Scientist: One serine stands out at this site on bacterial acyl carrier protein: the conserved one that normally bears the phosphopantetheine arm.

The target sequence is: MSDQIETMINEVFIESFEIEENELVPEANIFEDLGLDSLDVVDLVVALQKKFKVEIRTDERIKEIRTLKDLSHFIKELQSDGVGGKASESISESAG

The starting minibinder is: PGKEDLERFFRYLEALYEREKGTPEGLRRVIDNFLSFMARYDIEADPGARREVERKARERRELVKRANREELEQYMSGAFFALMLLIAAA

Predicted complex (target, then binder):
Amino acid sequence: MSDQIETMINEVFIESFEIEENELVPEANIFEDLGLDSLDVVDLVVALQKKFKVEIRTDERIKEIRTLKDLSHFIKELQSDGVGGKASESISESAG
Amino acid sequence: PGKEDLERFFRYLEALYEREKGTPEGLRRVIDNFLSFMARYDIEADPGARREVERKARERRELVKRANREELEQYMSGAFFALMLLIAAA
Repeated sequence: MSDQIETMINEVFIESFEIEENELVPEANIFEDLGLDSLDVVDLVVALQKKFKVEIRTDERIKEIRTLKDLSHFIKELQSDGVGGKASESISESAG
Repeated sequence: PGKEDLERFFRYLEALYEREKGTPEGLRRVIDNFLSFMARYDIEADPGARREVERKARERRELVKRANREELEQYMSGAFFALMLLIAAA
């Protein structure tokens, strides 16, 4: 069974791009295998930000993403690091 | 149309965003710039896809017209993310 993060990512691809579930294998390249062009990737990222309720700032680790597995790993790392996607929200609420 | 071109455009778009982000109209101009560049990039990579790429760019421009400021900012974050993915793939 795929983990929760992988499941949520797959839902975005299915719902927003009508990609069949059997195409969503870990080694699938986002551009070459899933048929997304650069403009589609923008929509994908916007949808991911809404799904996970984060805003993803530029991050060196983005440069390592090529496949669905890489994307899943990146999202998991963001959550392990204590939510790397806090850039869009005010963080000062705790700073008092 | 390679890695260096994408990196140069990324820097250009960052500077443009910093100048124009003060208004929704400014953000729409930045996004228009992004969409124009990406369409040319995709067409140069596959000239046979020209009509489809141009259609997609027009559809995204229409979407952005209706977006509020917060949605425009989210789109900009996504645009920079997408550019970083493309640079890594180049």

How should I read the comparisons?

Colleague: Every structure and every shift in binding here is a computational prediction rather than an observation. That serine is target S38. Each candidate modifies the current lead, initially the starting design, and is compared with it. Changed residues always belong to the binder, and the partners they touch to the target.

Scientist: Take F10V/K56H. F10 on helix 1 grazes target T58, and K56 on helix 3 forms salt bridges with D37 and D40.

Colleague: It ranks lower. V10 has no stable partner, while H56 lies against L39 and hydrogen-bonds to D43. Either change could be responsible.

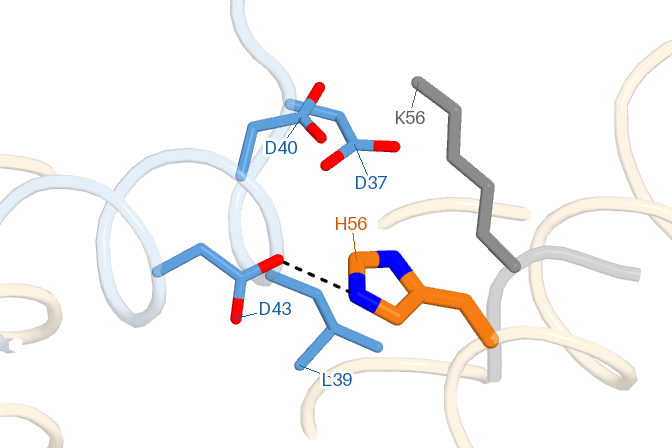
K56H beside target D37, L39, D40 and D43, with the old side chain gray, the new one orange and target residues blue. Only one of the repeated predictions is pictured each time, with dashes for its possible hydrogen bonds; the text counts only contacts that most of the models share.

Scientist: What about G78L/F81Y on helix 4? G78 skims target V42 and V45, and F81 nestles among V45, I56, I62 and F74.

Colleague: This is predicted to weaken binding greatly. The binder cannot be placed reliably, so its contacts are unknown. Crowding from leucine or a hydroxyl in an oily pocket are plausible causes.

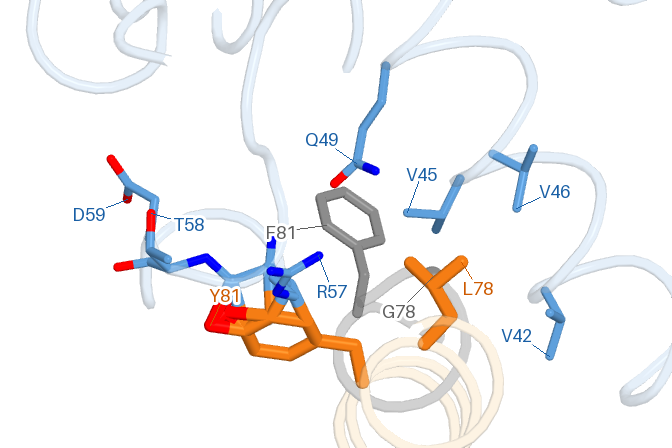
G78L/F81Y near target V42, V45, V46, Q49 and T58.

Scientist: And G78N alone, at that glycine facing the two valines?

Colleague: It ranks far lower. N78 presses on target V45 and V46 and hydrogen-bonds to Q49, but binder Q74 loses its backbone hydrogen bond to Q49, and binder M84 leaves K63. A side chain here probably wedges the helix out of position.

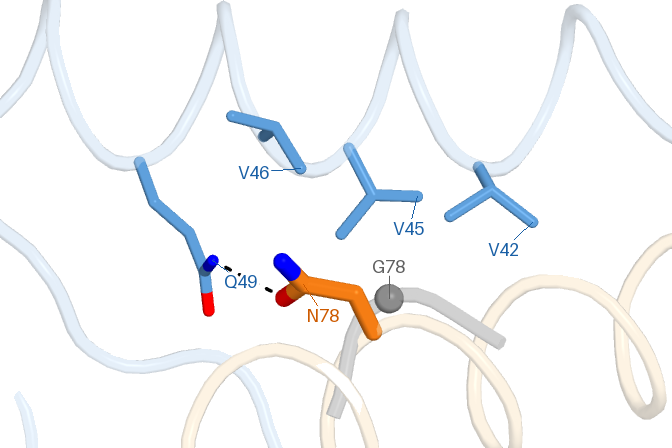
G78N with target V42, V45, V46 and Q49.

Scientist: Consider D42L/L86F. D42 on helix 2 hydrogen-bonds to target S38 and sits near the similarly charged D37. L86 on helix 4 touches F31.

Colleague: This candidate ranks higher and becomes the current lead. L42 rests against D37 and L39, F86 reaches F31, D37 and S38, and binder F81 adds V41. Relieving charge repulsion likely helps, though neither change is isolated.

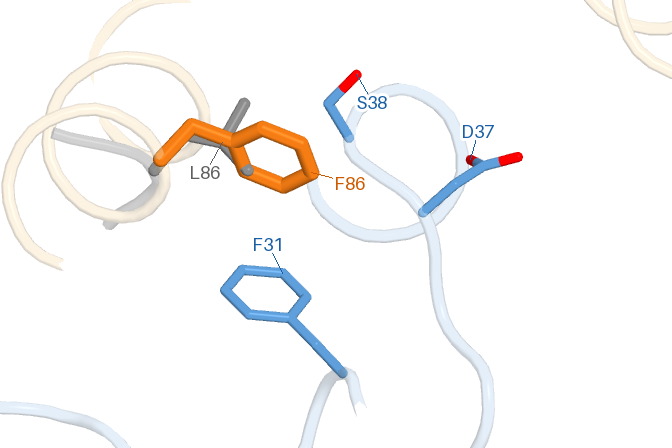
L86F with target F31, D37 and S38.

Scientist: How does A82L/F86Y fare? On helix 4, A82 touches target S38 and V41, while F86 meets F31, D37 and S38.

Colleague: It ranks lower. L82 adds F31 and V42, and Y86 hydrogen-bonds to S38, but binder L42 slips from D37 and L39 to S38. Extra bulk may disturb the neighboring fit.

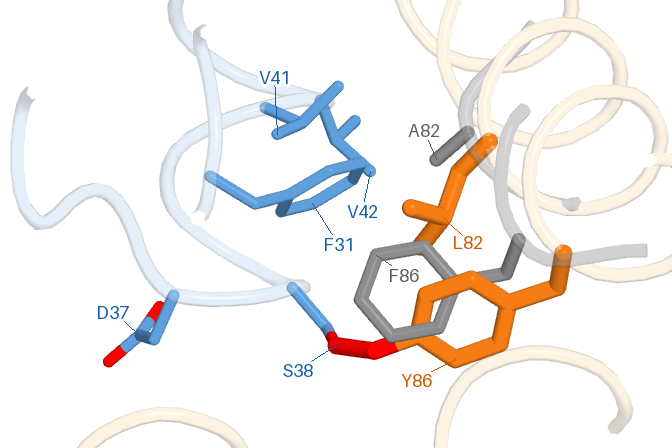
A82L/F86Y among target F31, D37, S38, V41 and V42.

Scientist: A82Y/L85V changes the same alanine, plus a leucine one turn along that touches target F31, I62 and I65.

Colleague: The pair is predicted to weaken binding sharply. Y82 gains F31, V85 no longer reaches I65, and binder F86 loses S38. It may overfill one spot while underfilling another.

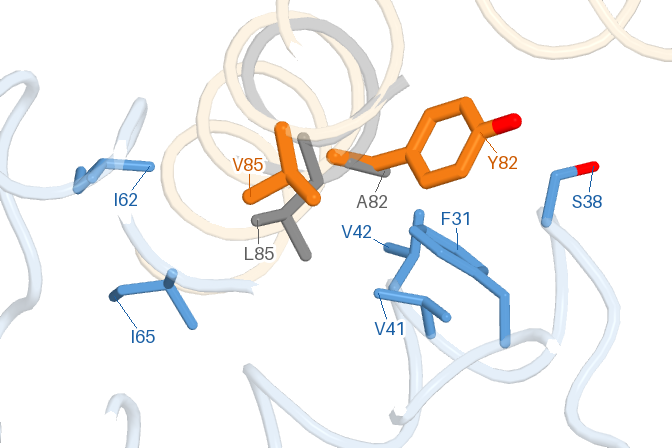
A82Y/L85V with target F31, S38, V41, I62 and I65.

Scientist: What of L42V/A79Y? Binder L42 contacts target D37 and L39, and A79 on helix 4 just brushes target V42.

Colleague: That ranks far lower. The new valine keeps only D37. Y79 settles on target V42, which binder Y75 gives up. Shorter reach and competition between the tyrosines could both contribute.

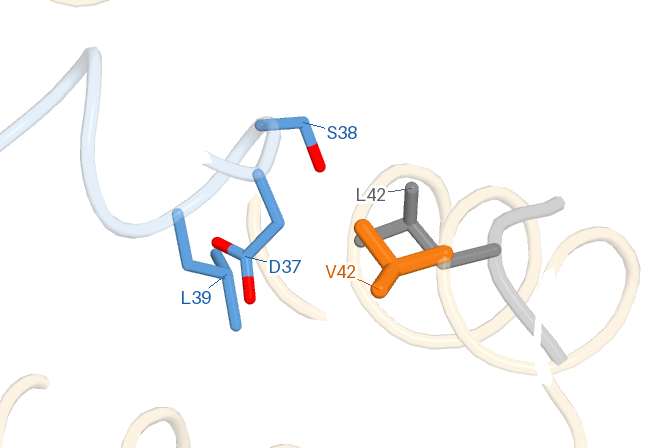
L42V beside target D37, S38 and L39.

Scientist: S77N replaces a helix 4 serine that hydrogen-bonds to the backbone of target I56. What happens?

Colleague: It is predicted to strengthen binding, and is carried into the current lead. N77 hydrogen-bonds to Q49 and E55 while leaning on I56. The longer amide, able to both donate and accept hydrogen bonds, seems suited to this polar rim.

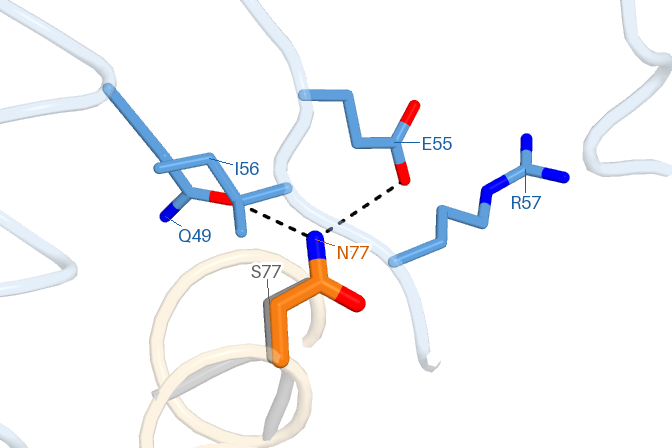
S77N with target Q49, E55, I56 and R57.

Scientist: And G78A/M84S? G78 lies close to target V42 and V45, and M84, further along helix 4, covers T58, I62 and K63.

Colleague: This candidate ranks far lower. A78 meets both valines, S84 hardly reaches T58 and I62, and binder N77 loses Q49 and I56. Even a methyl may shift the helix, but losing methionine's nonpolar surface could matter as much.

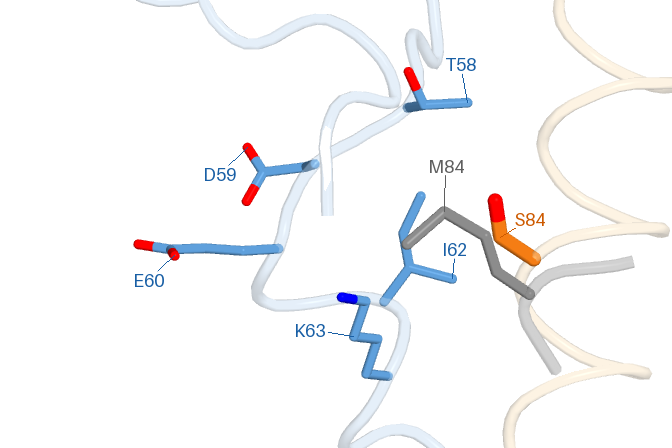
M84S near target T58, D59, E60, I62 and K63.

Scientist: In R60K/A82R, R60 on helix 3 starts with salt bridges to target D40 and D43, and A82 sits against V41.

Colleague: Binding is predicted to weaken greatly. K60 keeps only the D43 bridge. R82 spreads over F31, S38 and V41, hydrogen-bonding to S38, while binder L85 loses V41 and I65. I suspect a large charged group fits poorly there, though the changes are confounded.

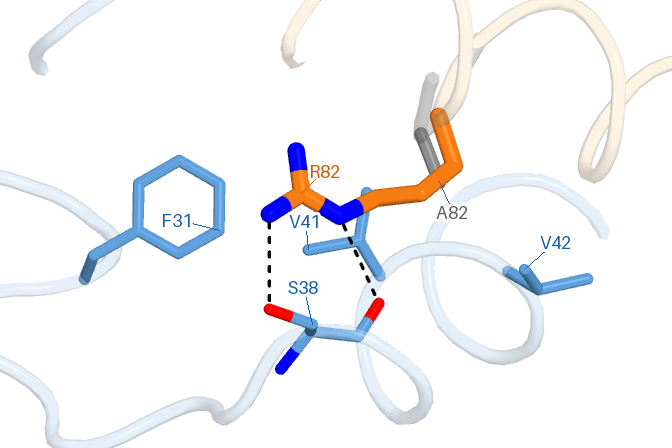
A82R with target F31, S38, V41 and V42.

Scientist: How about Q74R/N77I? Binder Q74 on helix 4 has a backbone hydrogen bond with target Q49, and N77 bonds to Q49 and E55 and touches I56.

Colleague: It ranks far lower. R74 keeps the backbone bond and lies along Q49 and K50. I77 touches the same neighbors as asparagine but cannot hydrogen-bond to them, which may leave polar groups covered and unsatisfied.

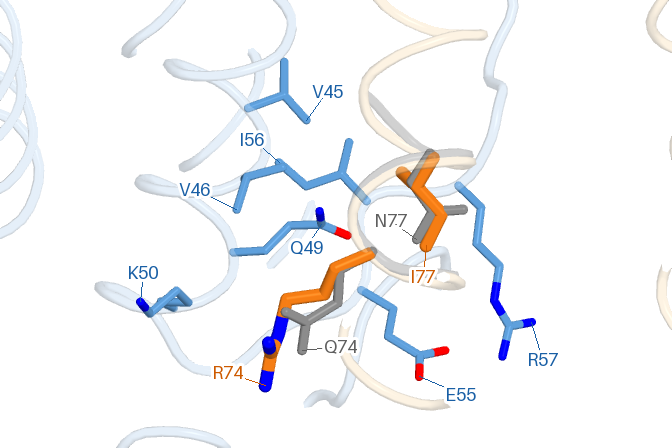
Q74R/N77I with target Q49, K50, E55 and I56.

Scientist: Y75F removes the hydroxyl from a helix 4 ring resting on target V42.

Colleague: The ranking is essentially unchanged, so the current lead stays. F75 still touches V42, and binder R60 gains contact with L39. The hydroxyl appears dispensable.

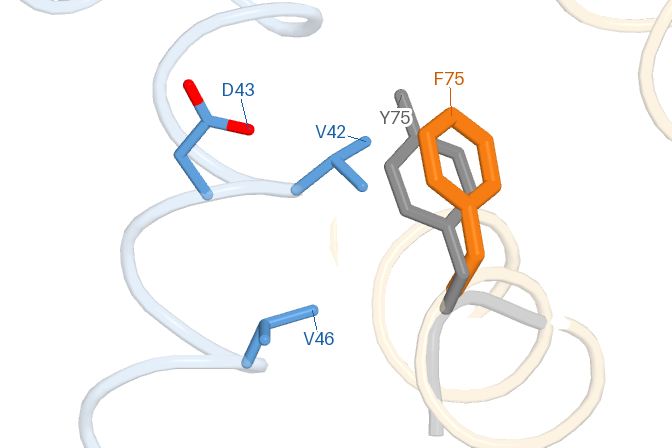
Y75F beside target V42, D43 and V46.

Scientist: What does K56H do by itself, given the lysine's salt bridges to target D37 and D40?

Colleague: It ranks about level and is not kept. H56 trades those bridges for contact with L39, so they seem replaceable. That points toward F10V in the earlier pair, although the surrounding design now differs.

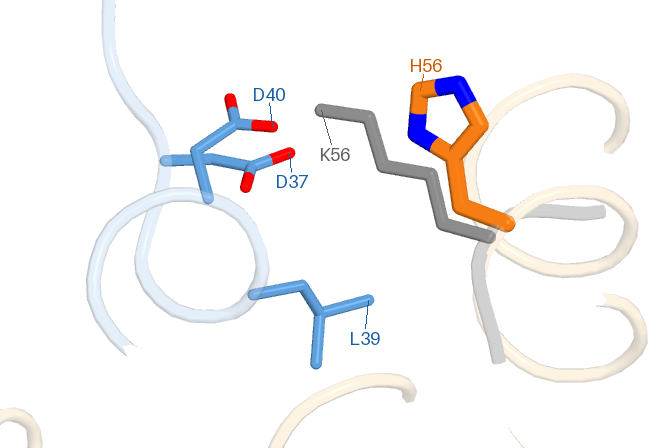
K56H with target D37, L39 and D40.

Scientist: Take R60M/F86A. R60 pairs with target D40 and D43, and F86 lies against F31 and S38.

Colleague: It ranks higher, and both changes enter the current lead. M60 contacts target V42, while A86 only grazes F31 and S38. Binder M38 now meets target S38 and L39, though binder Y75 leaves V42. Nonpolar contact at 60 and less bulk at 86 may let the binder settle differently, but their shares are unknown.

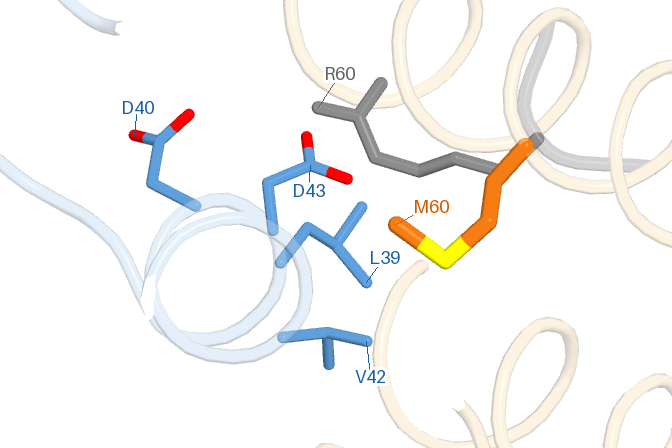
R60M with target L39, D40, V42 and D43.

Scientist: And L42K/A86Y? Binder L42 rests on target D37 and L39, and A86 is scarcely in reach of F31 and S38.

Colleague: Together they are predicted to weaken binding. K42 forms a salt bridge with D37 and a hydrogen bond to S38, and Y86 touches F31 and bonds to the S38 backbone. However, binder M38 and K56 lose L39, even as binder L35 gains it. The new polar bonds may not repay the disturbed packing and the cost of shedding water.

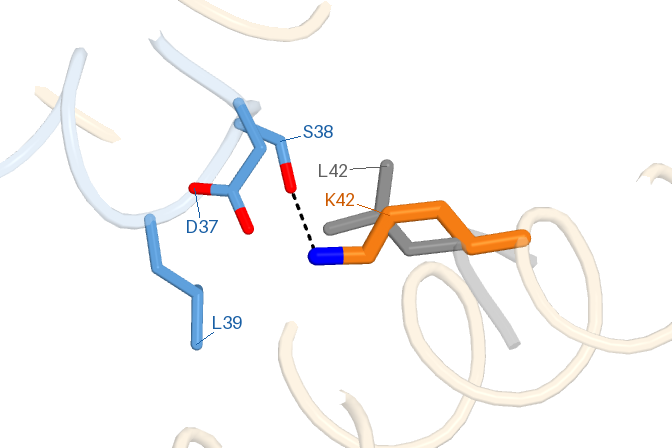
L42K beside target D37, S38 and L39.

Scientist: In Y17Q/A57L, Y17 on helix 1 brushes target R57, and A57 on helix 3 brushes L39.

Colleague: Predicted binding is about the same, and neither change is retained. Q17 has no lasting contact, L57 remains marginal, and binder N77 gains a bond to target E55 as binder E73 nears that like charge. Both changed positions seem peripheral.

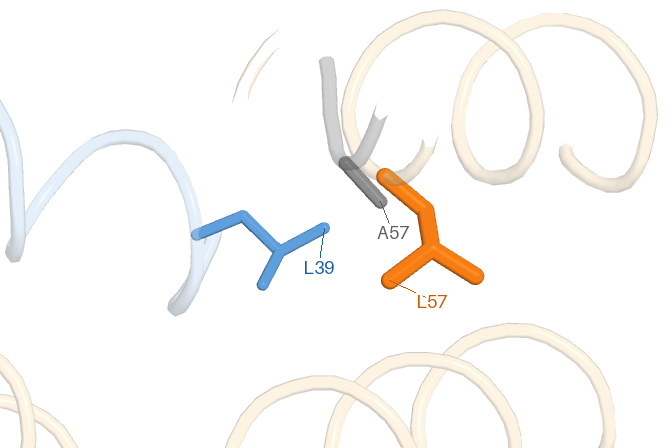
A57L near target L39.

Scientist: What about G78D, where the glycine still skims target V42 and V45?

Colleague: It ranks far lower. D78 presses against both valines, binder M38 loses S38 and L39, and hydrogen bonds from binder Q74 and N77 rearrange. Crowding is again the likely cause, compounded by a charge against a nonpolar surface.

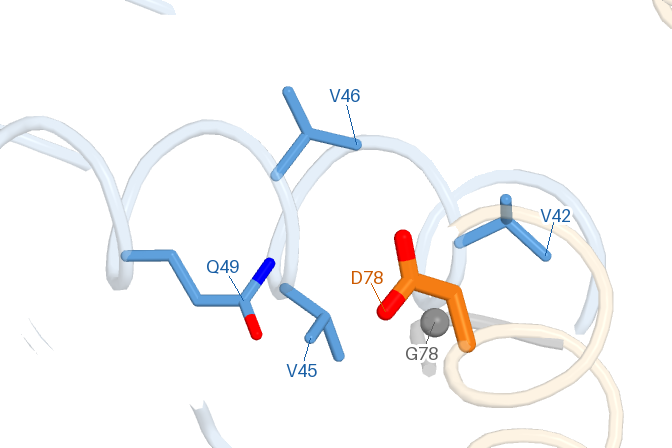
G78D with target V42, V45, V46 and Q49.

Scientist: And V53I/Q74L? V53 on helix 3 lightly touches target D37 and L39, while Q74 lies against Q49 and shares a backbone hydrogen bond with it.

Colleague: This candidate roughly ties with the current lead, which stands. I53 stays at the margin. L74 keeps the backbone bond and adds K50, while binder F81 loses target F74. The bond apparently does not need glutamine's side chain.

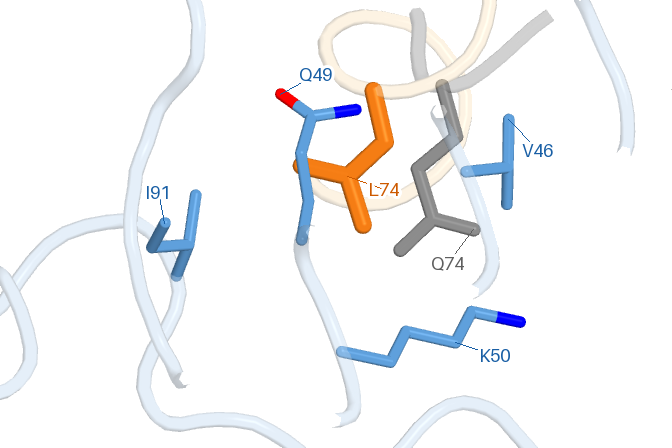
Q74L near target V46, Q49 and K50.

Scientist: Which design is best overall?

Colleague: The one carrying D42L/R60M/S77N/L86A relative to the start. It ranks far higher than the starting design, and its interface is predicted with confidence.

Its sequence is: PGKEDLERFFRYLEALYEREKGTPEGLRRVIDNFLSFMARYLIEADPGARREVERKAREMRELVKRANREELEQYMNGAFFALMLAIAAA

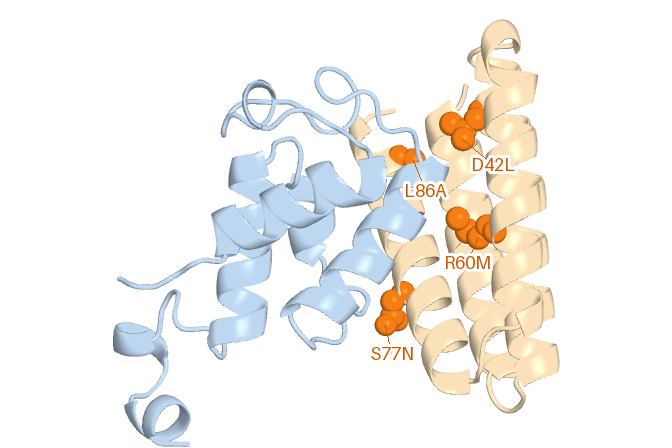
The whole final complex, with the target pale blue, the binder pale orange and side chains that differ from the start as orange spheres.

Scientist: So what does this target want from a binder?

Colleague: The predictions favor a closely seated helix 4 with substantial nonpolar side chains. Binder F81 sits among target V41, V45, I56, I62, I65 and F74, with binder M84 covering T58, I62 and K63, and binder L85 reaching F31 and the same hydrophobic patch. Small residues belong alongside them: glycine at binder 78, where every candidate with a replacement ranks far lower, and probably alanine at 82. The evidence for 81, 82, 84 and 85 comes only from paired changes.

At the polar rim near target Q49, the predictions favor asparagine at binder 77. Around target S38, L39 and V42, they lean toward nonpolar coverage from binder F34, M38, L42 and M60, despite the nearby acids, and alanine suffices at binder 86. They argue against an acid facing target D37, bulk at binder 78 or 82, and trimming 84 or 85. An extra contact or salt bridge is not favored for its own sake when the neighboring fit suffers.